User: Copper resistance protein C offers a patch of strands and loops where acidic side chains lie beside methionine, histidine and tyrosine. How can a nanobody satisfy those charges while covering the less polar surface?

Target: MKNVLKLAFGTALFFSAWASAHVGLTSSSPEDGATLSESPTEITMNFSGDVRLAKIMLHSDDGKMHPLDFSMSMTPKAAYEIAVKNNLASGGYTVYWTAMGGDSHKISGDFSFEVK

Starting nanobody: QVQLVETGGGLVQPGGSLRLSCTASGFAVSSPRTNWVRQAPGKGLEWLSGIGRFRDRTYYADSVKGRFTISRDNAKNTLYLQMNSLQPDDTAVYFCAKNVYYYGGEIVVHDTDIWGQGTQVTVSS

The predicted pose of the binder on its target:
């Protein structure tokens, strides 16, 4: 058996903890790039730490804005669930979001999905 | 470093054609939706055409439909605008932009928008 156990690599794993301090979006549903067979009923967003979600907008590729059941809260959270008010027709969609981090810095991003 | 760079502008006679190119750096031109926008002298921004991330769906303003064609080459990370039957009213600086939408007769610009520097197109005899 020629399996060489490299125990020396264990030491290197302790040095990277400092790089993960900044807050950002870690996952969403729909996932970025997803193709859905049905209109989603909600948008979910998970952040690496607590943020105050300030703005979220849903646009279709034909230029229309689609309503979301969202109002800003003063309470920071790491997870958001936002209802999609209307059934979405076939097409491409992009969610645009803006949030305030714990240090009051604005962070923003987008993700997109398709409804077949 | 994210960047969009337009090329292909110039002087052309009425009825002529030009092809604009827009090369993206630091992100894929396939995502999210990319657009062509222009600004004529003394006027506001006018949205012209967009191509969606999915299935290469294309969209056009009524003012250019049938004359302009948007396309995308993902291997070259480049967006194109083929402009035919050009008229003096098409004289403008042409921009490519990411995450810029047209809604209610106005351009909607989001916090994640990216713009090129623009390329001048002049249609004159």
């Amino acid at each position: 058996m020629k399996n060489v156990l490299k125990l020396a690599f264990g030491t290197a794993l302790f040095f990277s903890a400092w790089a993960s301090a900044h807050v950002g979006l870690t996952s969403s549903s729909p996932e970025d790039g997803a193709t859905l067979s049905e209109s989603p009923t909600e948008i979910t967003m998970n952040f690496s730490g607590d943020v105050r979600l300030a703005k979220i907008m849903l646009h279709s590729d034909d230029g229309k804005m689609h309503p979301l059941d969202f109002s800003m809260s003063m309470t920071p959270k790491a997870a958001y669930e936002i209802a999609v008010k209307n059934n979405l027709a076939s097409g491409g969609y992009t969610v645009y979001w803006t949030a305030m981090g714990g240090d009051s810095h604005k962070i923003s991003g987008d993700f997109s999905f398709e409804v077949k | 470093q994210v960047q969009l760079v337009e090329t292909g502008g110039g002087l052309v006679q009425p009825g002529g054609s030009l092809r604009l190119s827009c090369t993206a750096s630091g992100f894929a031109v396939s995502s999210p939706r990319t657009n062509w926008v222009r600004q004529a002298p003394g006027k506001g921004l006018e949205w012209l055409s967009g191509i969606g991330r999915f299935r290469d769906r294309t969209y056009y303003a009524d003012s250019v439909k049938g004359r302009f064609t948007i396309s995308r080459d993902n291997a070259k990370n480049t967006l194109y605008l083929q402009m035919n039957s050009l008229q003096p009213d098409d004289t403008a600086v042409y921009f490519c932009a990411k995450n810029v939408y047209y809604y209610g007769g106005e351009i909607v610009v989001h916090d994640t928008d990216i713009w090129g520097q623009g390329t001048q197109v002049t249609v004159s005899s």

Advisor: All structures and binding outcomes here are computed, not measured. Initially, the binder's CDR2 loop sets arginines against target Asp32 and Glu114, while CDR3 lies across the strands around target Tyr96. Numbering runs sequentially along each chain, and mutations always belong to the binder.

User: Take Arg33→Gly + Arg55→Gly + Tyr101→Gly + Tyr103→Gly. In CDR1, Arg33 hydrogen-bonds to the backbone of target Asp61; in CDR2, Arg55 pairs with target Glu114; the CDR3 tyrosines cover target His59, Tyr96, Lys64 and Met65. True or false: this candidate and the start are predicted to bind about equally?

Advisor: False; predicted binding is far worse, with no reliable placement on the target. Glycine removes side chains and loosens loops, but these losses cannot be separated here.

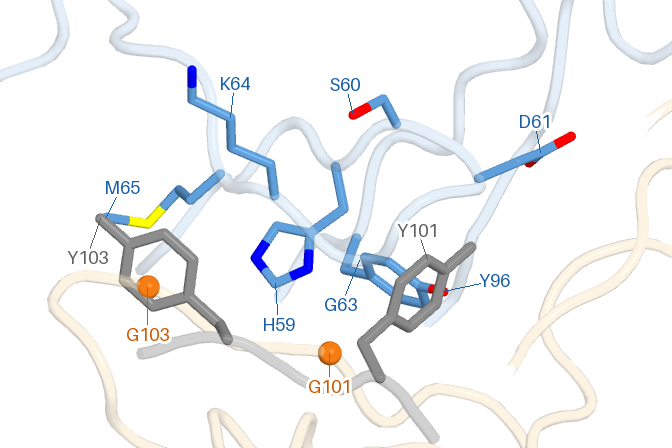
Tyr101→Gly + Tyr103→Gly near target His59, Met65 and Tyr96, with old side chains gray, new ones orange and target residues blue. Here and below, any dashes link polar atoms that lie close in one sampled model; the text counts only contacts that most of the models share.

User: Next is Phe54→Asp + Tyr59→Arg + Tyr101→Phe + Tyr103→Asp, altering the same tyrosines and CDR2. There, Phe54 rests on target Gly33, Ser112, Phe113 and Glu114, and Tyr59 on target Asp61 and Asp62. Is predicted binding enhanced?

Advisor: No, greatly diminished, and no convincing complex forms. Aspartate beside target Glu114 may be repelled, though any of the mutations could contribute.

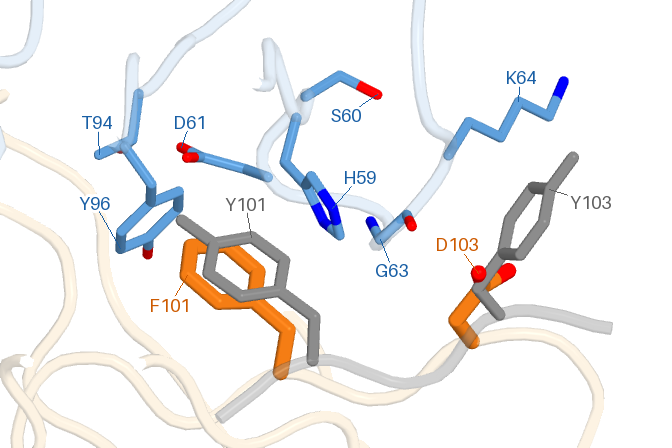
Tyr101→Phe + Tyr103→Asp beside target His59, Lys64 and Tyr96.

User: Does Arg55→Gly alone, removing the packing and salt bridge with target Glu114, reduce predicted affinity?

Advisor: Yes, sharply, leaving the binder's position uncertain. The charge pair, the loop's stiffness or both probably matter. This mutation could by itself account for the first candidate's result.

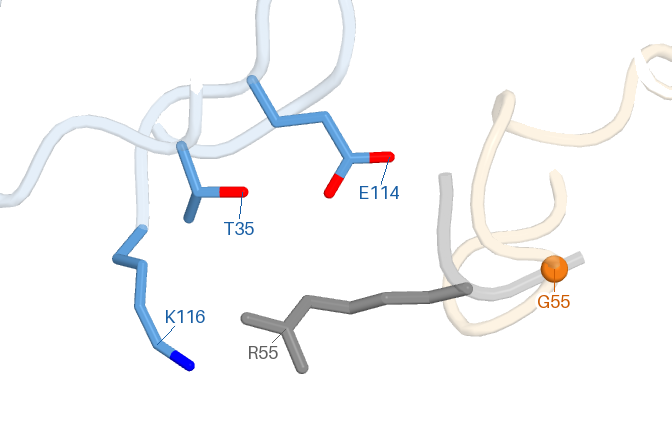
Arg55→Gly near target Thr35, Glu114 and Lys116.

User: Consider Val100→Leu + Tyr102→Trp + Tyr103→Thr + Asp113→Thr in CDR3. Val100 and Asp113 lack steady contacts, Tyr102 grazes target Gly63, and Tyr103 lies on target Lys64 and Met65. Does this favour or disfavour modelled binding?

Advisor: It favours it, and this becomes the working design. Trp102 lies against target His59, Asp62 and Gly63, with a backbone hydrogen bond to that histidine. Leu100 brushes target Tyr96, Thr103 brushes target Gly63, and Thr113 has no steady partner. Binder Arg33 gains a salt bridge to target Asp61, although binder Asn99 and Tyr101 lose hydrogen bonds to target Tyr96. The broader tryptophan ring plausibly helps, but its effect is not isolated.

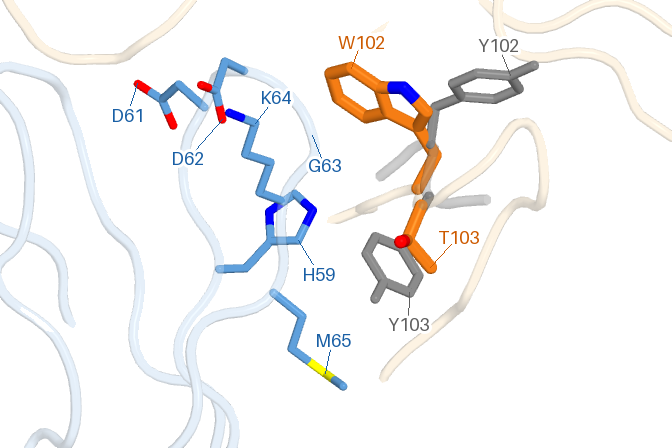
Tyr102→Trp + Tyr103→Thr beside target His59, Asp62, Gly63 and Lys64.

User: Now Phe54→Leu + Arg55→Gly + Asn99→Asp + His110→Phe. The first two touch target Glu114; the CDR3 pair touch target Tyr96, and Asn99 hydrogen-bonds to target Asp110. Is it true that predicted binding stays about equal?

Advisor: No, it is far worse, without a dependable binding arrangement. Arg55→Gly is already costly alone, and Asp99 may add repulsion from target Asp110.

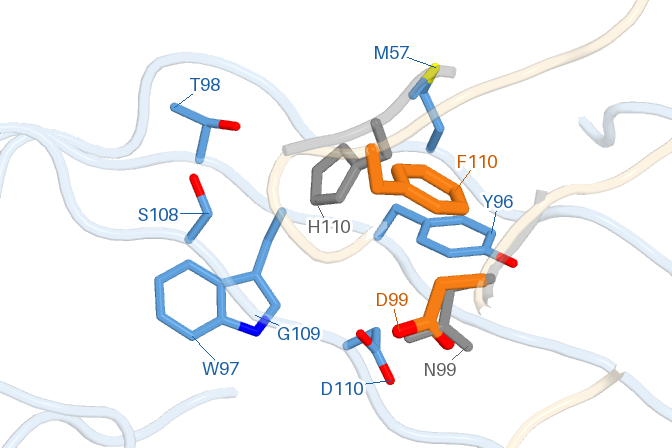
His110→Phe + Asn99→Asp, laid onto the earlier design's pose, near target Met57, Tyr96 and Asp110.

User: Phe54→Ser + Leu100→Tyr + Tyr101→Leu replaces the ring on target Phe113, a light touch on target Tyr96, and packing across target Met57, His59 and Tyr96. Is computed binding enhanced?

Advisor: No, much diminished, and the binder finds no clear seat. Serine may leave the phenylalanine's patch uncovered, but the other mutations cloud the cause.

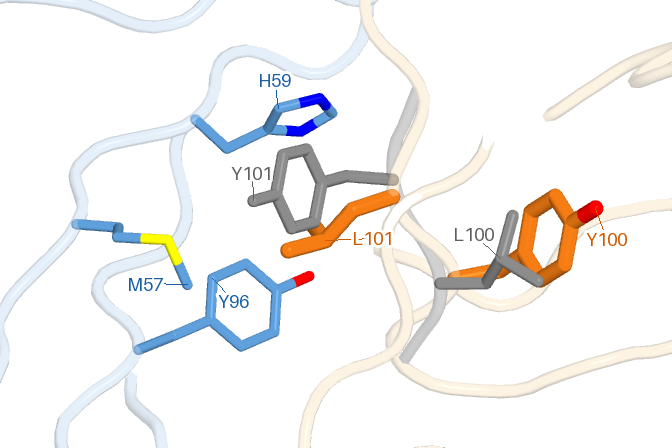
Tyr101→Leu + Leu100→Tyr near target Met57, His59 and Tyr96.

User: What about Arg53→Asn + Arg57→Gly + Leu100→Phe + Thr112→Tyr? These CDR2 arginines pair with target Asp32 and Glu114 respectively. Leu100 skims target Tyr96, while CDR3's Thr112 sits on target Ser108 and Gly109 and hydrogen-bonds to target Asp110. Does predicted affinity fall?

Advisor: Yes, steeply, with no trustworthy complex. Lost salt bridges are one plausible cause; crowding by tyrosine where a small threonine meets the strand is another.

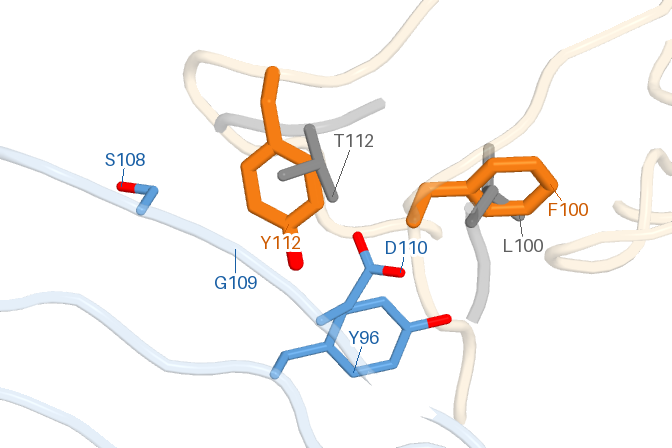
Thr112→Tyr + Leu100→Phe, overlaid on the earlier design's pose, near target Tyr96, Ser108, Gly109 and Asp110.

User: Try Phe54→Tyr + Arg57→Asp + Tyr101→Trp + Asp111→Ile. Phe54 and Arg57 meet target Glu114, and Tyr101 covers target Met57, His59 and Tyr96. Asp111, in CDR3, pairs with target Lys106 and hydrogen-bonds to target Ser108. Is binding predicted to be favoured or disfavoured?

Advisor: Strongly disfavoured, and new contacts cannot be assigned. Reversing the charge facing target Glu114 probably hurts, though larger rings or the lost aspartate could too.

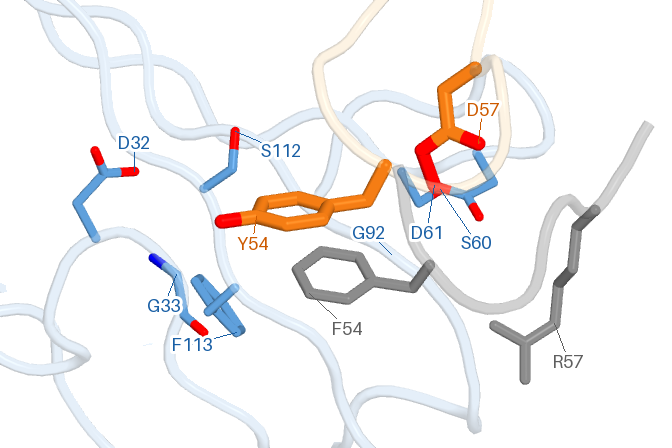
Phe54→Tyr + Arg57→Asp near target Gly33, Ser112 and Phe113.

User: Asp111→Leu alone replaces that partner of target Lys106 and Ser108. True or false: predicted binding matches the working design's?

Advisor: False; it is worse. Leucine still touches both residues but cannot make the salt bridge or hydrogen bond, and binder Arg53 loses its hydrogen bond to target Ser112. Filling this space seems a poor substitute for polar pairing.

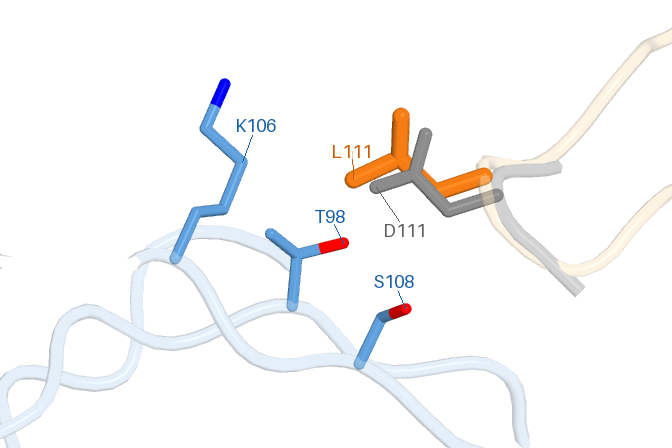
Asp111→Leu beside target Thr98, Lys106 and Ser108.

User: Does Phe54→Arg, replacing the ring against target Gly33, Ser112, Phe113 and Glu114, enhance modelled binding?

Advisor: No, it diminishes it greatly, and no settled orientation emerges. Despite the nearby acids, this spot appears to prefer a flat, nonpolar ring to another flexible positive charge.

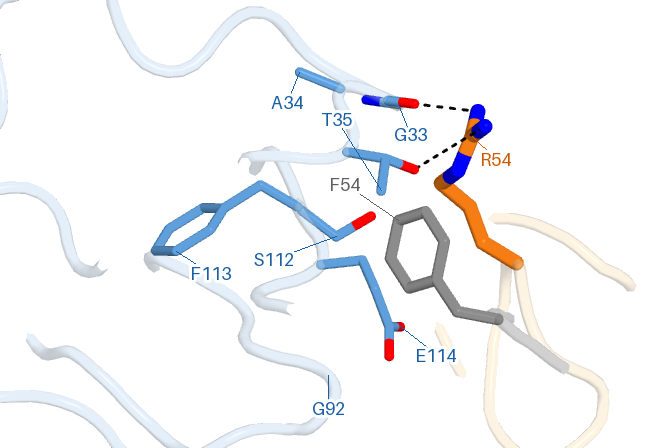
Phe54→Arg near target Gly33, Ser112, Phe113 and Glu114.

User: Does Tyr101→Ile, at the contact with target Met57, His59 and Tyr96, reduce expected affinity?

Advisor: No, it raises it, and the mutation joins the working design. Isoleucine nestles against target His59 and Tyr96, while binder His110 gains a hydrogen bond to target Thr98. The tyrosine has already lost its own hydrogen bond, so a compact hydrophobic side chain may fit better. The earlier leucine here comes with other mutations, so it is no clean comparison.

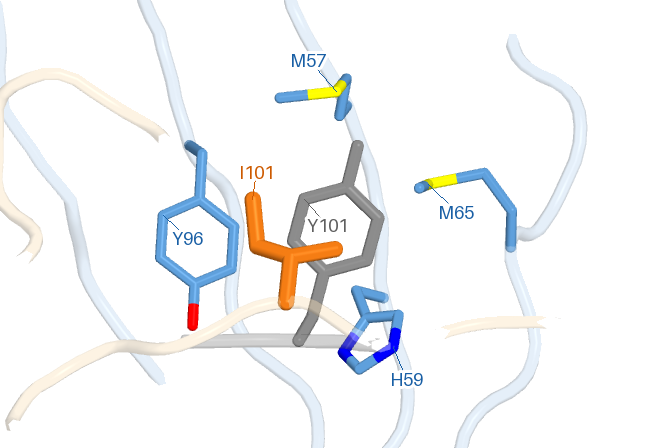
Tyr101→Ile beside target Met57, His59, Met65 and Tyr96.

User: Binder Arg33 now hydrogen-bonds to target His59 and Tyr96 and forms a salt bridge with target Asp61. Does Arg33→Leu favour or disfavour predicted binding?

Advisor: Neither, it seems, so the working design keeps arginine. Leucine leans on target Asp61, while binder Ile101 gains contact with target Met57, and binder Trp102 with target Asp62. That packing may offset the lost polar bonds, whose net value can be small when water competes for them.

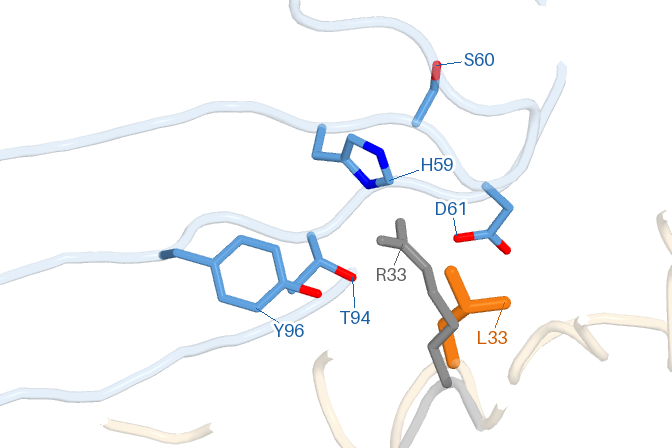
Arg33→Leu near target His59, Asp61 and Tyr96.

User: Pro32→Ser + Arg33→Leu + Thr34→Met changes that same arginine and its CDR1 neighbours, which have no steady target contacts. True or false: predicted binding is about equal?

Advisor: False; it is better, and all three enter the working design. Leu33 again meets target Asp61, and binder Trp102 gains target Asp62, but Ser32 and Met34 make no lasting contact. The contacts do not explain the gain. Since leucine alone is neutral, one or both neighbours may help by shaping the loop.

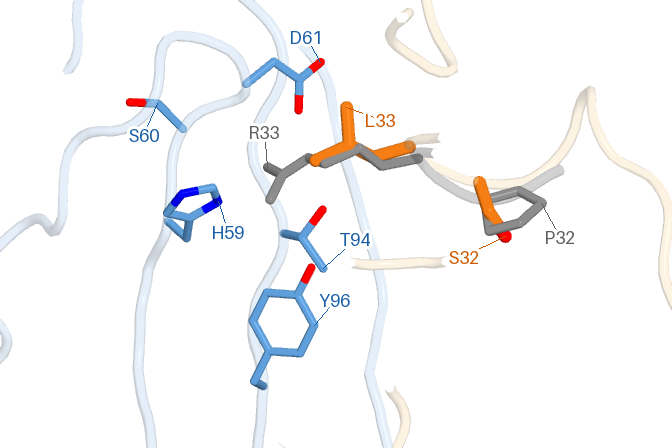
Arg33→Leu + Pro32→Ser near target His59, Ser60 and Asp61.

User: Consider Phe54→Lys + His110→Ser + Asp111→Glu. Phe54 covers the patch around target Phe113. His110 touches target Met57 and Tyr96 and hydrogen-bonds to target Thr98 and the backbone of target Trp97. Asp111 holds target Lys106 and Ser108. Is predicted binding enhanced?

Advisor: No, severely diminished, with no credible docking. Lysine at binder position 54 echoes the arginine result, although shrinking the histidine or lengthening the acid may also cost.

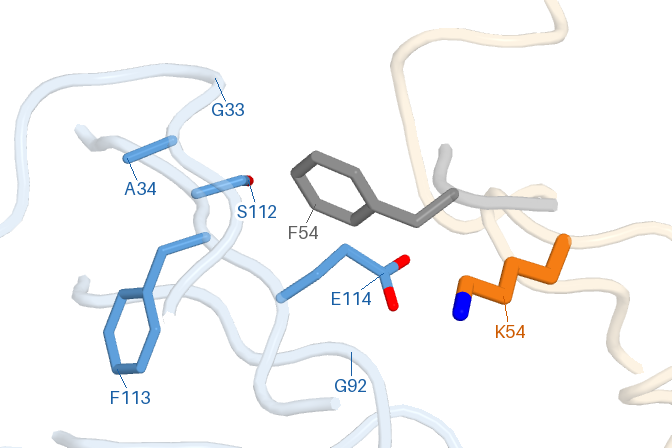
Phe54→Lys near target Gly33, Ser112, Phe113 and Glu114.

User: Take Leu33→Arg + Ile101→Phe + Trp102→Leu + Thr103→Tyr. Leu33 touches target Asp61; Ile101, target Met57, His59 and Tyr96; Trp102, target His59, Asp62 and Gly63; and Thr103, now target Lys64 and Met65. Does this reduce computed affinity?

Advisor: Yes, so the working design stands. Phe101 trades target Tyr96 for Met65. Leu102 keeps the backbone hydrogen bond but loses target Asp62, Tyr103 retains only target Met65, and Arg33 bonds to the backbone of target Asp61. Hydrogen bonds to target Ser108 and Ser112 disappear, while one to target Thr98 appears. A poorer CDR3 fit is plausible, without any single mutation being implicated.

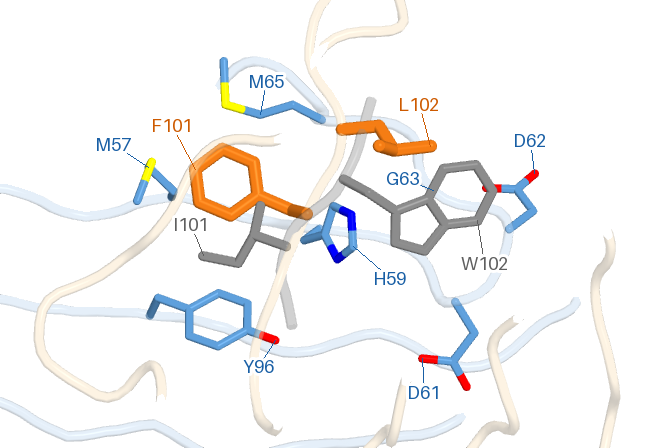
Ile101→Phe + Trp102→Leu near target His59, Asp62, Met65 and Tyr96.

User: Binder Glu106, in CDR3, has no steady target partner. Does Glu106→Lys favour or disfavour predicted binding?

Advisor: Apparently neither, and it is not kept. The lysine also finds no partner, although binder Thr103 gains a hydrogen bond to the backbone of target Gly63. The charge is probably too distant to matter.

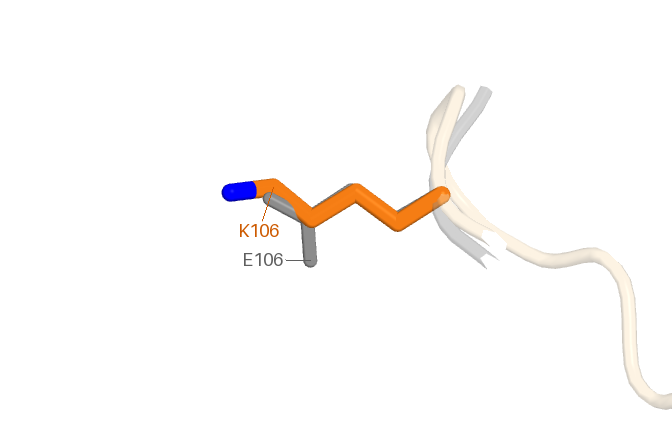
Glu106→Lys, with no target residue close enough to be drawn.

User: Which design is best overall?

Advisor: The one carrying Pro32→Ser + Arg33→Leu + Thr34→Met + Val100→Leu + Tyr101→Ile + Tyr102→Trp + Tyr103→Thr + Asp113→Thr. It is predicted to bind far better than the start, with a confidently modelled interface.

Its sequence: QVQLVETGGGLVQPGGSLRLSCTASGFAVSSSLMNWVRQAPGKGLEWLSGIGRFRDRTYYADSVKGRFTISRDNAKNTLYLQMNSLQPDDTAVYFCAKNLIWTGGEIVVHDTTIWGQGTQVTVSS

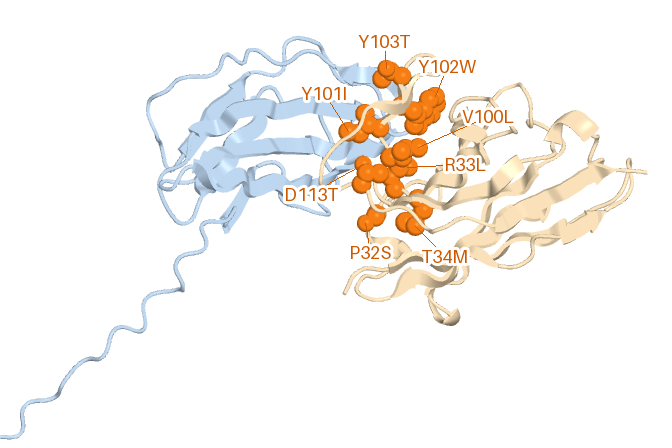
The whole final complex, with the target pale blue, the binder pale orange and side chains that differ from the start as orange spheres.

User: What does this target want from a binder?

Advisor: The predictions favour keeping binder Phe54 on the patch around target Phe113, binder Arg55 against target Glu114, and binder Asp111 beside target Lys106 and Ser108. Single mutations support each. Binder Arg53, Arg57, Asn99, His110 and Thr112 supply further salt bridges and hydrogen bonds, though their individual worth is untested.

They also favour a compact hydrophobic isoleucine at binder position 101, against target His59 and Tyr96. The broad ring of binder Trp102 and the revised CDR1 are supported only as parts of combinations. They argue against glycine at binder position 55, a positive charge at 54 and a hydrophobic replacement at 111. Overall, the predictions favour charges where an opposite charge can pair with them, and nonpolar side chains shaped to the surface between.